# Fitting a minibinder to a SLAP domain-containing protein

A surface that mixes greasy side chains, charged groups and exposed backbone poses a chemical problem: a binder must cover the nonpolar parts without stranding polar groups away from water. The target here, a SLAP domain-containing protein from Bacillaceae, presented such a mixture across its helices, strands and loops.

Target sequence: MQKLLYEPTWDKALSDKDRTLINRVFLETKASTNNKIEFSKIREAFNHKGELLVMVLIHNSTKVEFVFKEEMLHYVENDIVIAAHVFTLPSLISEPGTSMPWTFIFPVETLRSMPALNNGKLEFAIN

Starting binder, with 65 residues and three helices: MSEEEELYKAFLEVVKKGVRVVMKRFGNPDADSDEKVEEAAKEILEQNYDDEFMFLLLKAFLGYQ

Here is the predicted structure of the unmutated complex.
Amino acid sequence: MQKLLYEPTWDKALSDKDRTLINRVFLETKASTNNKIEFSKIREAFNHKGELLVMVLIHNSTKVEFVFKEEMLHYVENDIVIAAHVFTLPSLISEPGTSMPWTFIFPVETLRSMPALNNGKLEFAIN
Amino acid sequence: MSEEEELYKAFLEVVKKGVRVVMKRFGNPDADSDEKVEEAAKEILEQNYDDEFMFLLLKAFLGYQ
């Protein structure tokens, strides 16, 4: 059964209200039996530098750990790739059978067009 | 003013700065209008704003991941 886990720094920082909301997203969107790494978008926004922040649940429904190493991710709105960036996150370990919240940051230069920040999603680039 | 209102205002200022940067990157002249920048930032917050979620999003903006 898929479990919701938090990276330790998130685990220390989250309020009960934060946890309730994340748990609701988890129950509504968790991966079931897909045996792959998938994302469920929670929120998107800009920071003060114009970087695109995409908060997601990372679902690992496989039987092995996953670590982002030179992984190209796309932020997509209405089937249009708005941003593309390569992520290498050696300290972030996605455990098998777990879902975990994380925020991916897309630098301003990786934006291909003006995001609407409406109904976007995160996905691996096809390779 | 409640803590929630203070966080909203602080977050609005952060989002306004980011919106202006992105507008300038894509040559959008609305970047020179405080009113249009604020309107865009408020729309983003309305789509993503939630009292329970604002702390989490603010922590992410300040580098707490």
């Amino acid at each position: 059964m898929q479990k919701l886990l938090y990276e330790p720094t998130w685990d220390k920082a989250l309020s009960d209200k934060d946890r309730t909301l994340i748990n609701r997203v988890f129950l509504e969107t968790k991966a079931s039996t897909n045996n792959k790494i998938e994302f469920s978008k929670i929120r998107e926004a800009f920071n003060h530098k114009g970087e695109l922040l995409v908060m997601v649940l990372i679902h690992n429904s496989t039987k092995v750990e996953f670590v982002f190493k030179e992984e190209m991710l796309h932020y997509v709105e209405n089937d249009i790739v708005i941003a593309a960036h390569v992520f290498t996150l050696p300290s972030l370990i996605s455990e098998p059978g777990t879902s975990m919240p994380w925020t991916f940051i897309f630098p301003v230069e990786t934006l291909r067009s003006m995001p609407a920040l409406n109904n976007g999603k995160l996905e691996f680039a096809i390779n | 003013m409640s803590e929630e209102e203070e966080l909203y205002k602080a977050f609005l200022e952060v989002v306004k700065k980011g919106v202006r940067v992105v507008m300038k990157r894509f040559g959008n002249p609305d970047a020179d209008s405080d009113e249009k920048v604020e309107e865009a930032a408020k729309e983003i917050l309305e789509q993503n704003y939630d009292d329970e979620f604002m702390f989490l999003l603010l922590k992410a903006f300040l580098g707490y991941q």

Each design was compared with its parent, the best binder up to that point. All structures and effects on binding came from computation rather than experiment.

## 1. F26G

F26G, in helix 1, was predicted to diminish binding. The phenylalanine had covered target loop residues L111, R112, S113 and M114, and with glycine the binder could not be placed reliably. Losing the ring probably removed an anchor, and glycine may also have loosened the helix.

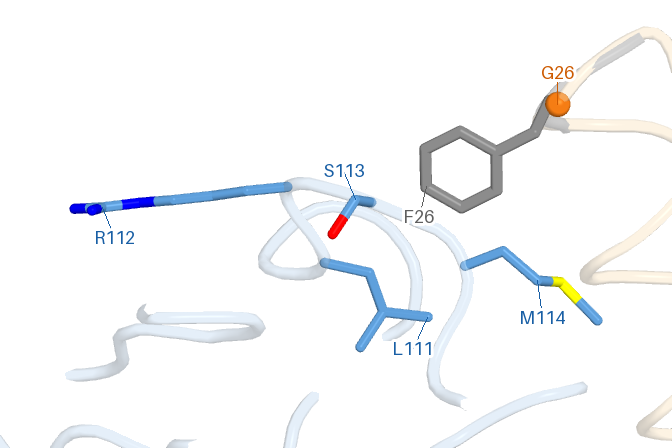
F26G overlaid on the parent's pose, with the old side chain gray, the new residue orange and target L111 to M114 blue. Here and below, any dashes link polar atoms that lie close in one sampled model; some don't hold up in repeat predictions, and the text doesn't count them.

## 2. V14I and A60L

Together, V14I and A60L were predicted to boost binding. In helix 1, isoleucine kept valine's contacts with target N47 and H48. In helix 3, leucine reached target W10, where alanine had made no lasting contact. Binder E52 also gained a salt bridge to target R24. Extra nonpolar burial may have helped, although neither change was tested alone. Both were carried forward.

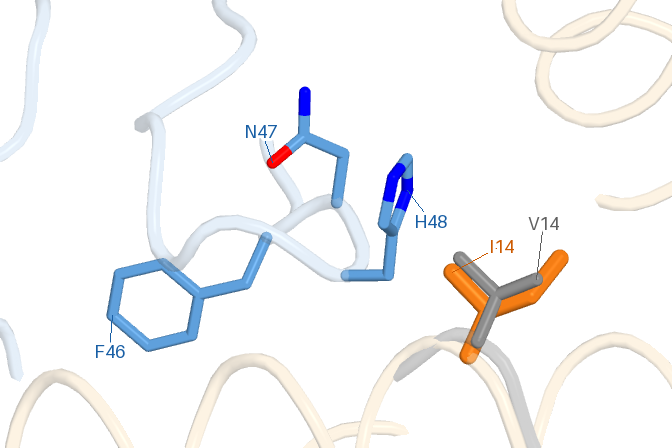
V14I beside target F46, N47 and H48.

## 3. K17L and L56A

Pairing K17L with L56A was predicted to diminish binding sharply. Binder K17 had rested against target H48, and binder L56 against target D18, I22 and M55. No dependable bound arrangement emerged. Alanine may have left a cavity, but the lost lysine could also have mattered.

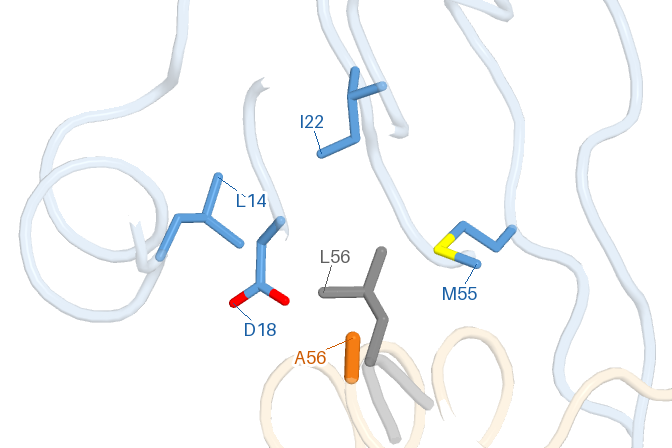
L56A overlaid on the parent's pose, near target L14, D18, I22 and M55.

## 4. S2E

S2E left predicted binding essentially unchanged. Neither residue at this position near the binder's N-terminus engaged the target consistently, and the change was not kept.

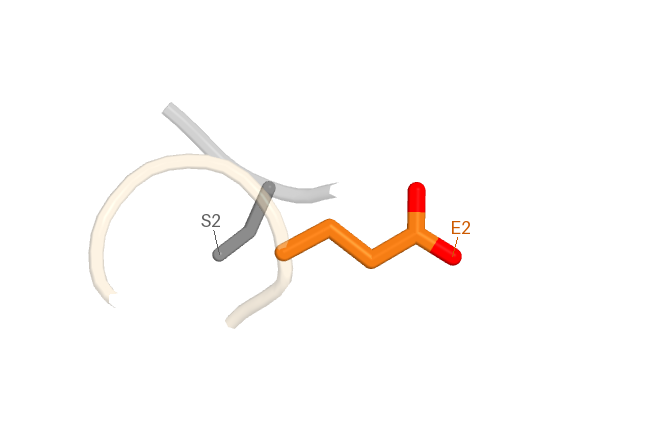
S2E, with no target residue near enough to show.

## 5. I14H

Predicted binding diminished with I14H. Isoleucine had lain against target N47 and H48, whereas the histidine design had an uncertain placement. A flat, polar ring apparently suited this spot less than a branched hydrocarbon.

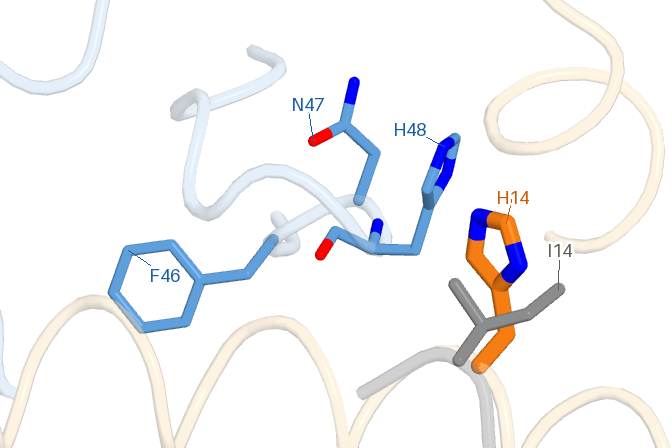
I14H next to target F46, N47 and H48.

## 6. V15Q

V15Q, in helix 1, was predicted to boost binding greatly. Valine had only grazed target F46, but glutamine lay against it and hydrogen-bonded to its backbone. Binder F11 also gained contact with target A45. Glutamine's reach and neutral amide probably let it satisfy an exposed backbone group on the strand. This design became the parent.

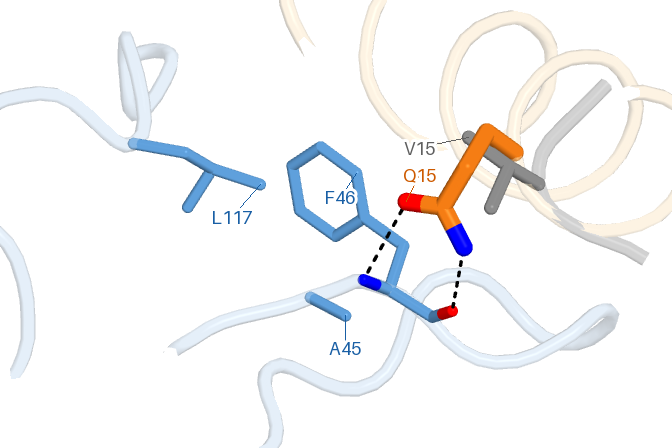
V15Q with target A45, F46 and L117.

## 7. G18N

G18N strongly diminished predicted binding. This helix 1 glycine had skimmed target F46, N47, H48 and G50, and with asparagine no convincing complex formed. The helix probably passed too close to the target to leave room for that side chain.

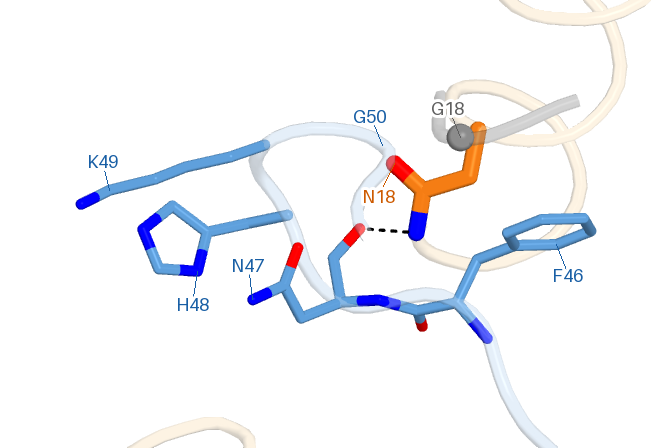
G18N facing target F46 through G50.

## 8. V22L and L56Y

The combination of V22L and L56Y was predicted to diminish binding. Leucine retained valine's contacts with target F46, G50, L111 and M114, although nearby binder R25 lost hydrogen bonds to the backbone of target E109 and L111. Tyrosine gave up target I22 and M55 and merely brushed D18. Either larger side chain could have disturbed the fit.

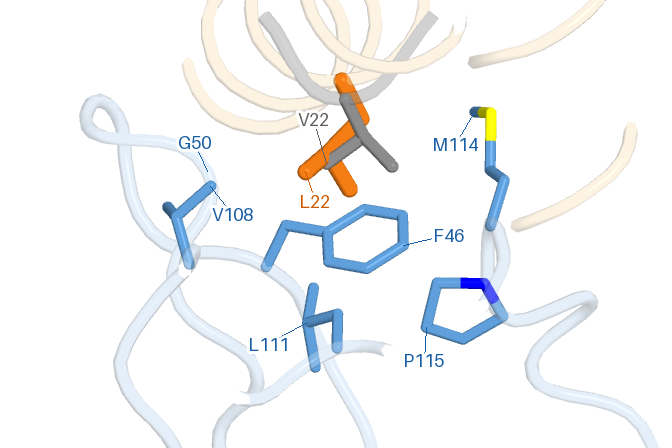
V22L among target F46, G50, L111 and M114.

## 9. Q15K

Q15K was expected to diminish binding severely. Lysine still hydrogen-bonded to the backbone of target F46 but no longer nestled against that residue, and binder F11, I14 and V19 lost contacts along the same strand. A hydrogen bond alone thus seemed insufficient, perhaps because a charge costs more to bury than an amide.

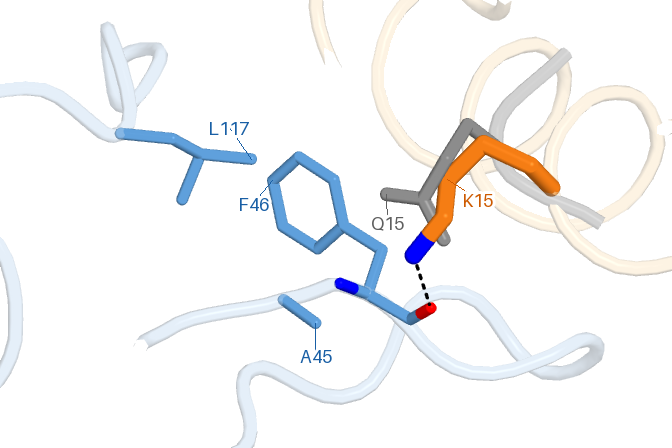
Q15K near target A45, F46 and L117.

## 10. F11A

With F11A, modelled binding diminished. The helix 1 phenylalanine had touched target A45, which alanine did not reach, and binder L57 lost contact with target M55. The ring may have both covered the strand and supported neighboring side chains.

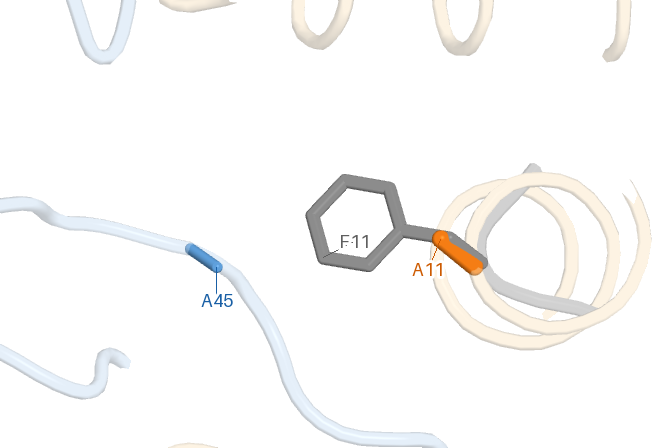
F11A opposite target A45.

## 11. N48H

N48H, in helix 2, was predicted to diminish binding. Asparagine had hydrogen-bonded through its own backbone to target R43, and had also bonded to the backbone of target L117. Histidine scarcely met either, suggesting that its ring could not reproduce the compact amide's geometry.

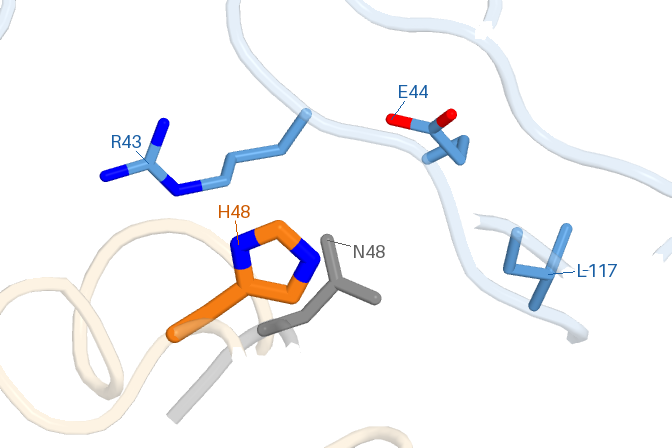
N48H beside target R43, E44 and L117.

## 12. I14Y

I14Y greatly diminished predicted binding. Tyrosine kept the contact with target N47 and added a hydrogen bond to target H48. However, binder F11 lost target A45, and binder D50 lost its salt bridge to target R43. Together with the histidine result, this suggested that rings fitted poorly here, even when they offered a new bond.

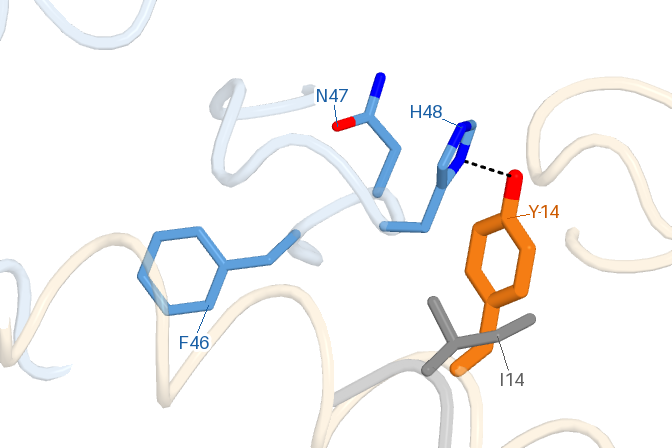
I14Y alongside target F46, N47 and H48.

## 13. L56D

L56D was predicted to diminish binding. Aspartate formed a salt bridge with target K17, but abandoned leucine's contacts with target I22 and M55 and sat near the similarly charged target D18. Binder K59 also lost its salt bridge to that residue. Repulsion and lost nonpolar contact probably outweighed the new ion pair.

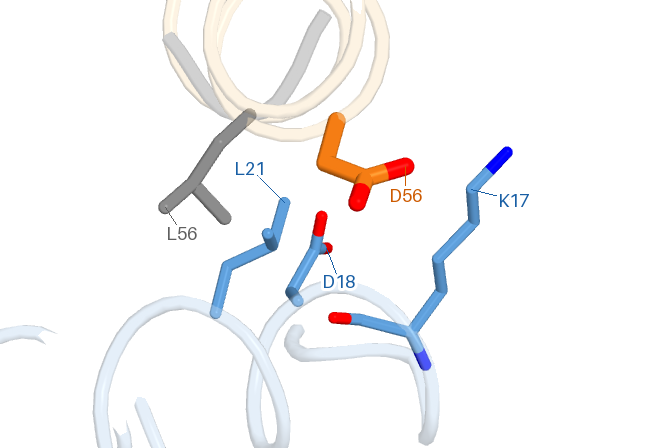
L56D near target K17, D18 and L21, with the parent overlaid on the new pose.

## 14. G18Y and D50E

Computed binding diminished steeply with G18Y and D50E. In the parent, binder G18 had sat close to the target's F46 to G50 turn, and binder loop residue D50 had paired with target R43. The new design could not be positioned with confidence. Crowding at position 18 would agree with G18N, though D50E may have contributed.

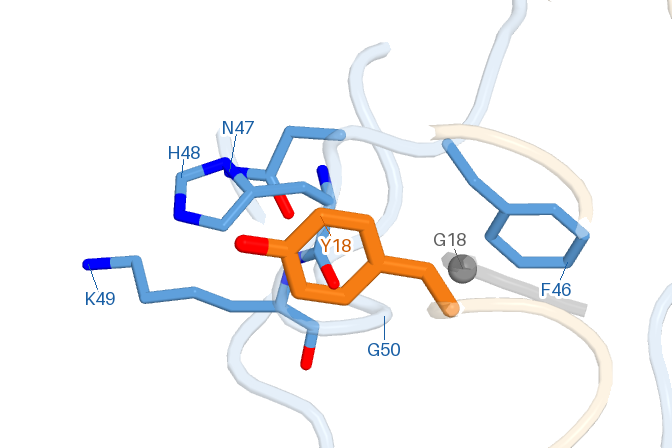
G18Y overlaid on the parent's pose, beside target F46 through G50.

## 15. F53M and L57M

F53M and L57M, both in helix 3, were jointly predicted to boost binding. Binder M53 preserved the ring's contacts with target L21, V25, I42 and R43. Binder M57 kept target R43 and M55 and added A45 and L53. Flexible methionines may have followed this uneven surface better, offsetting the loss of binder D50's salt bridge. Both changes entered the parent, their separate effects unknown.

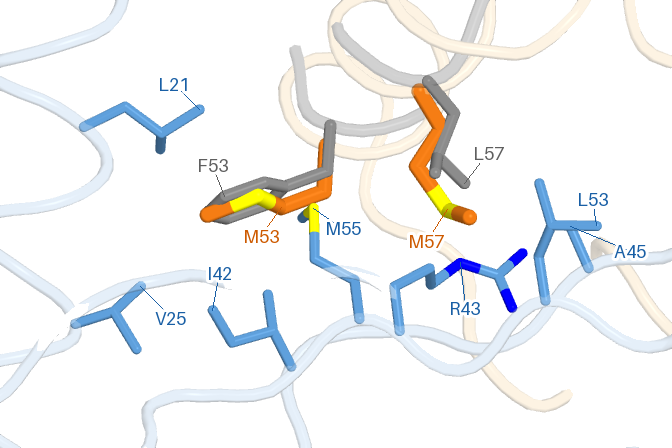
F53M and L57M against target L21, V25, I42, R43, A45, L53 and M55.

## 16. N48E and M54R

N48E with M54R was predicted to diminish binding. Glutamate lost asparagine's hydrogen bonds to target R43 and L117, while binder position 54 remained only marginally in touch with R43. As with N48H, losing the asparagine was a plausible cause, although the new arginine could not be excluded.

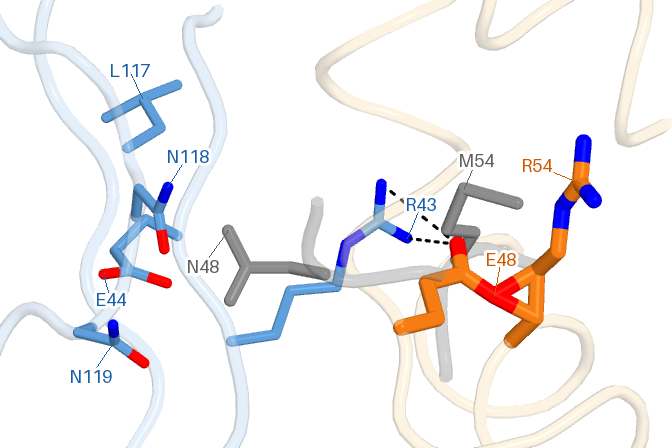
N48E and M54R near target R43, E44 and L117 to N119.

## 17. F61I

F61I boosted predicted binding. The helix 3 phenylalanine had met target W10, L53 and T103, whereas isoleucine settled against target N47 and L53. Binder L60 gained target M55, but other contacts disappeared, so the contacts did not clearly explain the improvement. The change was carried forward.

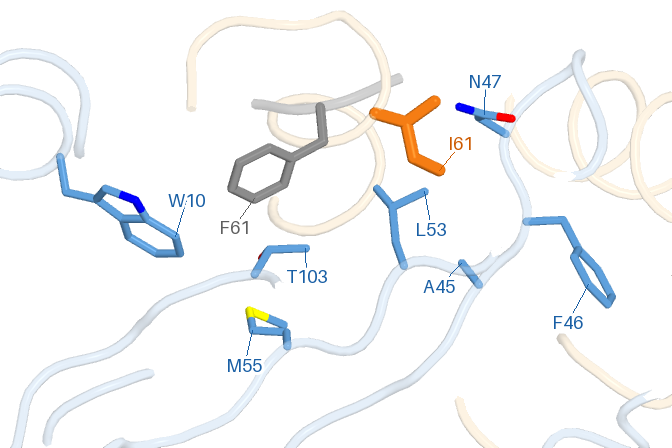
F61I among target W10, N47, L53, M55 and T103.

## 18. M57F and Y64E

M57F and Y64E together were predicted to diminish binding greatly. Phenylalanine kept methionine's contacts and added target E44 and L53, while glutamate in the binder's tail lost tyrosine's contact with target A13. A rigid ring at 57, the loss at 64, or both may have been responsible.

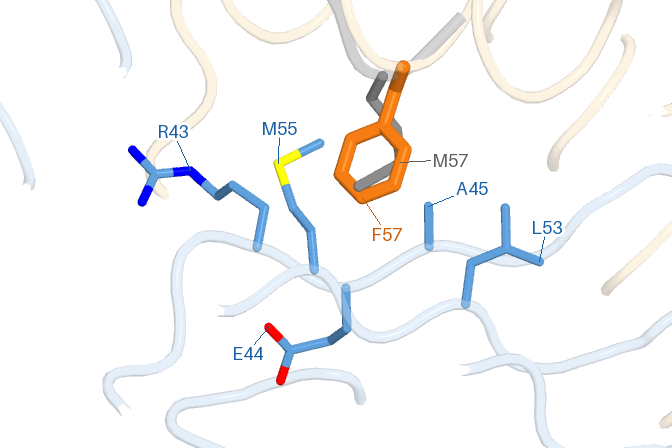
M57F against target R43, E44, A45, L53 and M55.

## 19. L56Y

On its own, L56Y was predicted to diminish binding sharply. Leucine had fitted among target D18, L21, I22 and M55, but tyrosine retained only D18. The site probably could not accommodate the longer, polar-tipped ring.

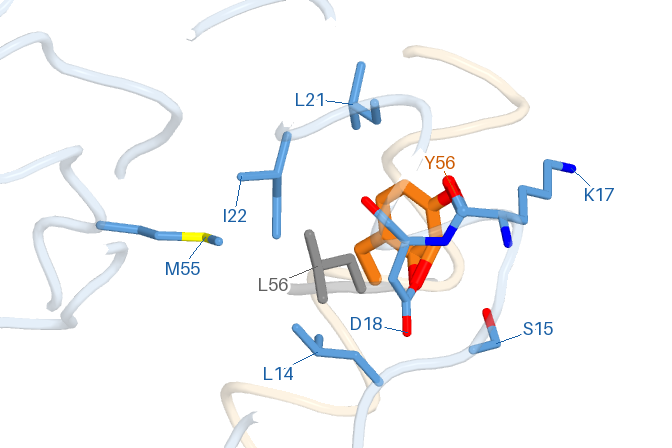
L56Y near target D18, L21, I22 and M55.

## The resulting binder

Design 17 was the best overall, carrying V14I, V15Q, F53M, L57M, A60L and F61I. It was predicted to bind far better than the starting binder, with a confidently modelled interface.

Final sequence: MSEEEELYKAFLEIQKKGVRVVMKRFGNPDADSDEKVEEAAKEILEQNYDDEMMFLMLKLILGYQ

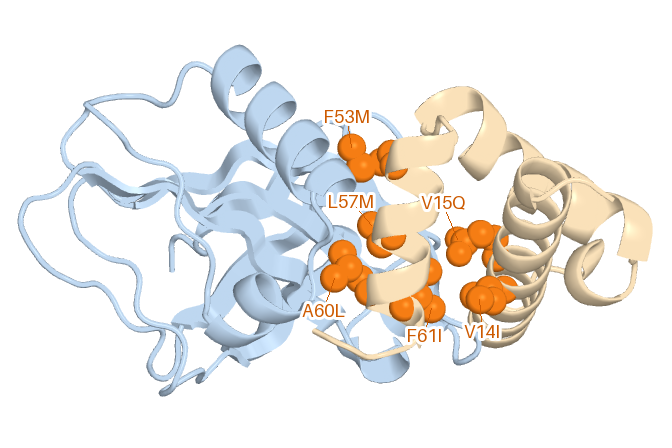
The final complex, with the target pale blue, the binder pale orange and the changed side chains as orange spheres.

## What this target wants from a binder

Along binder helix 1, the predictions favored a branched aliphatic residue at 14, glutamine at 15 to meet the backbone of target F46, and glycine at 18 where the chains approached closely. Phenylalanines at 11 and 26 covered target A45 and the L111 to M114 loop, respectively. In helix 2, asparagine at 48 was preferred for linking target R43 and L117.

On helix 3, the predictions favored nonpolar side chains without rings: leucine at 56 against target I22 and M55, isoleucine at 61 against target L53, and, with support only from paired changes, methionines at 53 and 57 and leucine at 60.

They argued against rings at binder position 14, lysine at 15, added bulk at 18, stripping the rings from 11 or 26, and replacing N48 or L56. A new hydrogen bond or salt bridge did not improve predicted binding when it came at the expense of the surrounding nonpolar fit.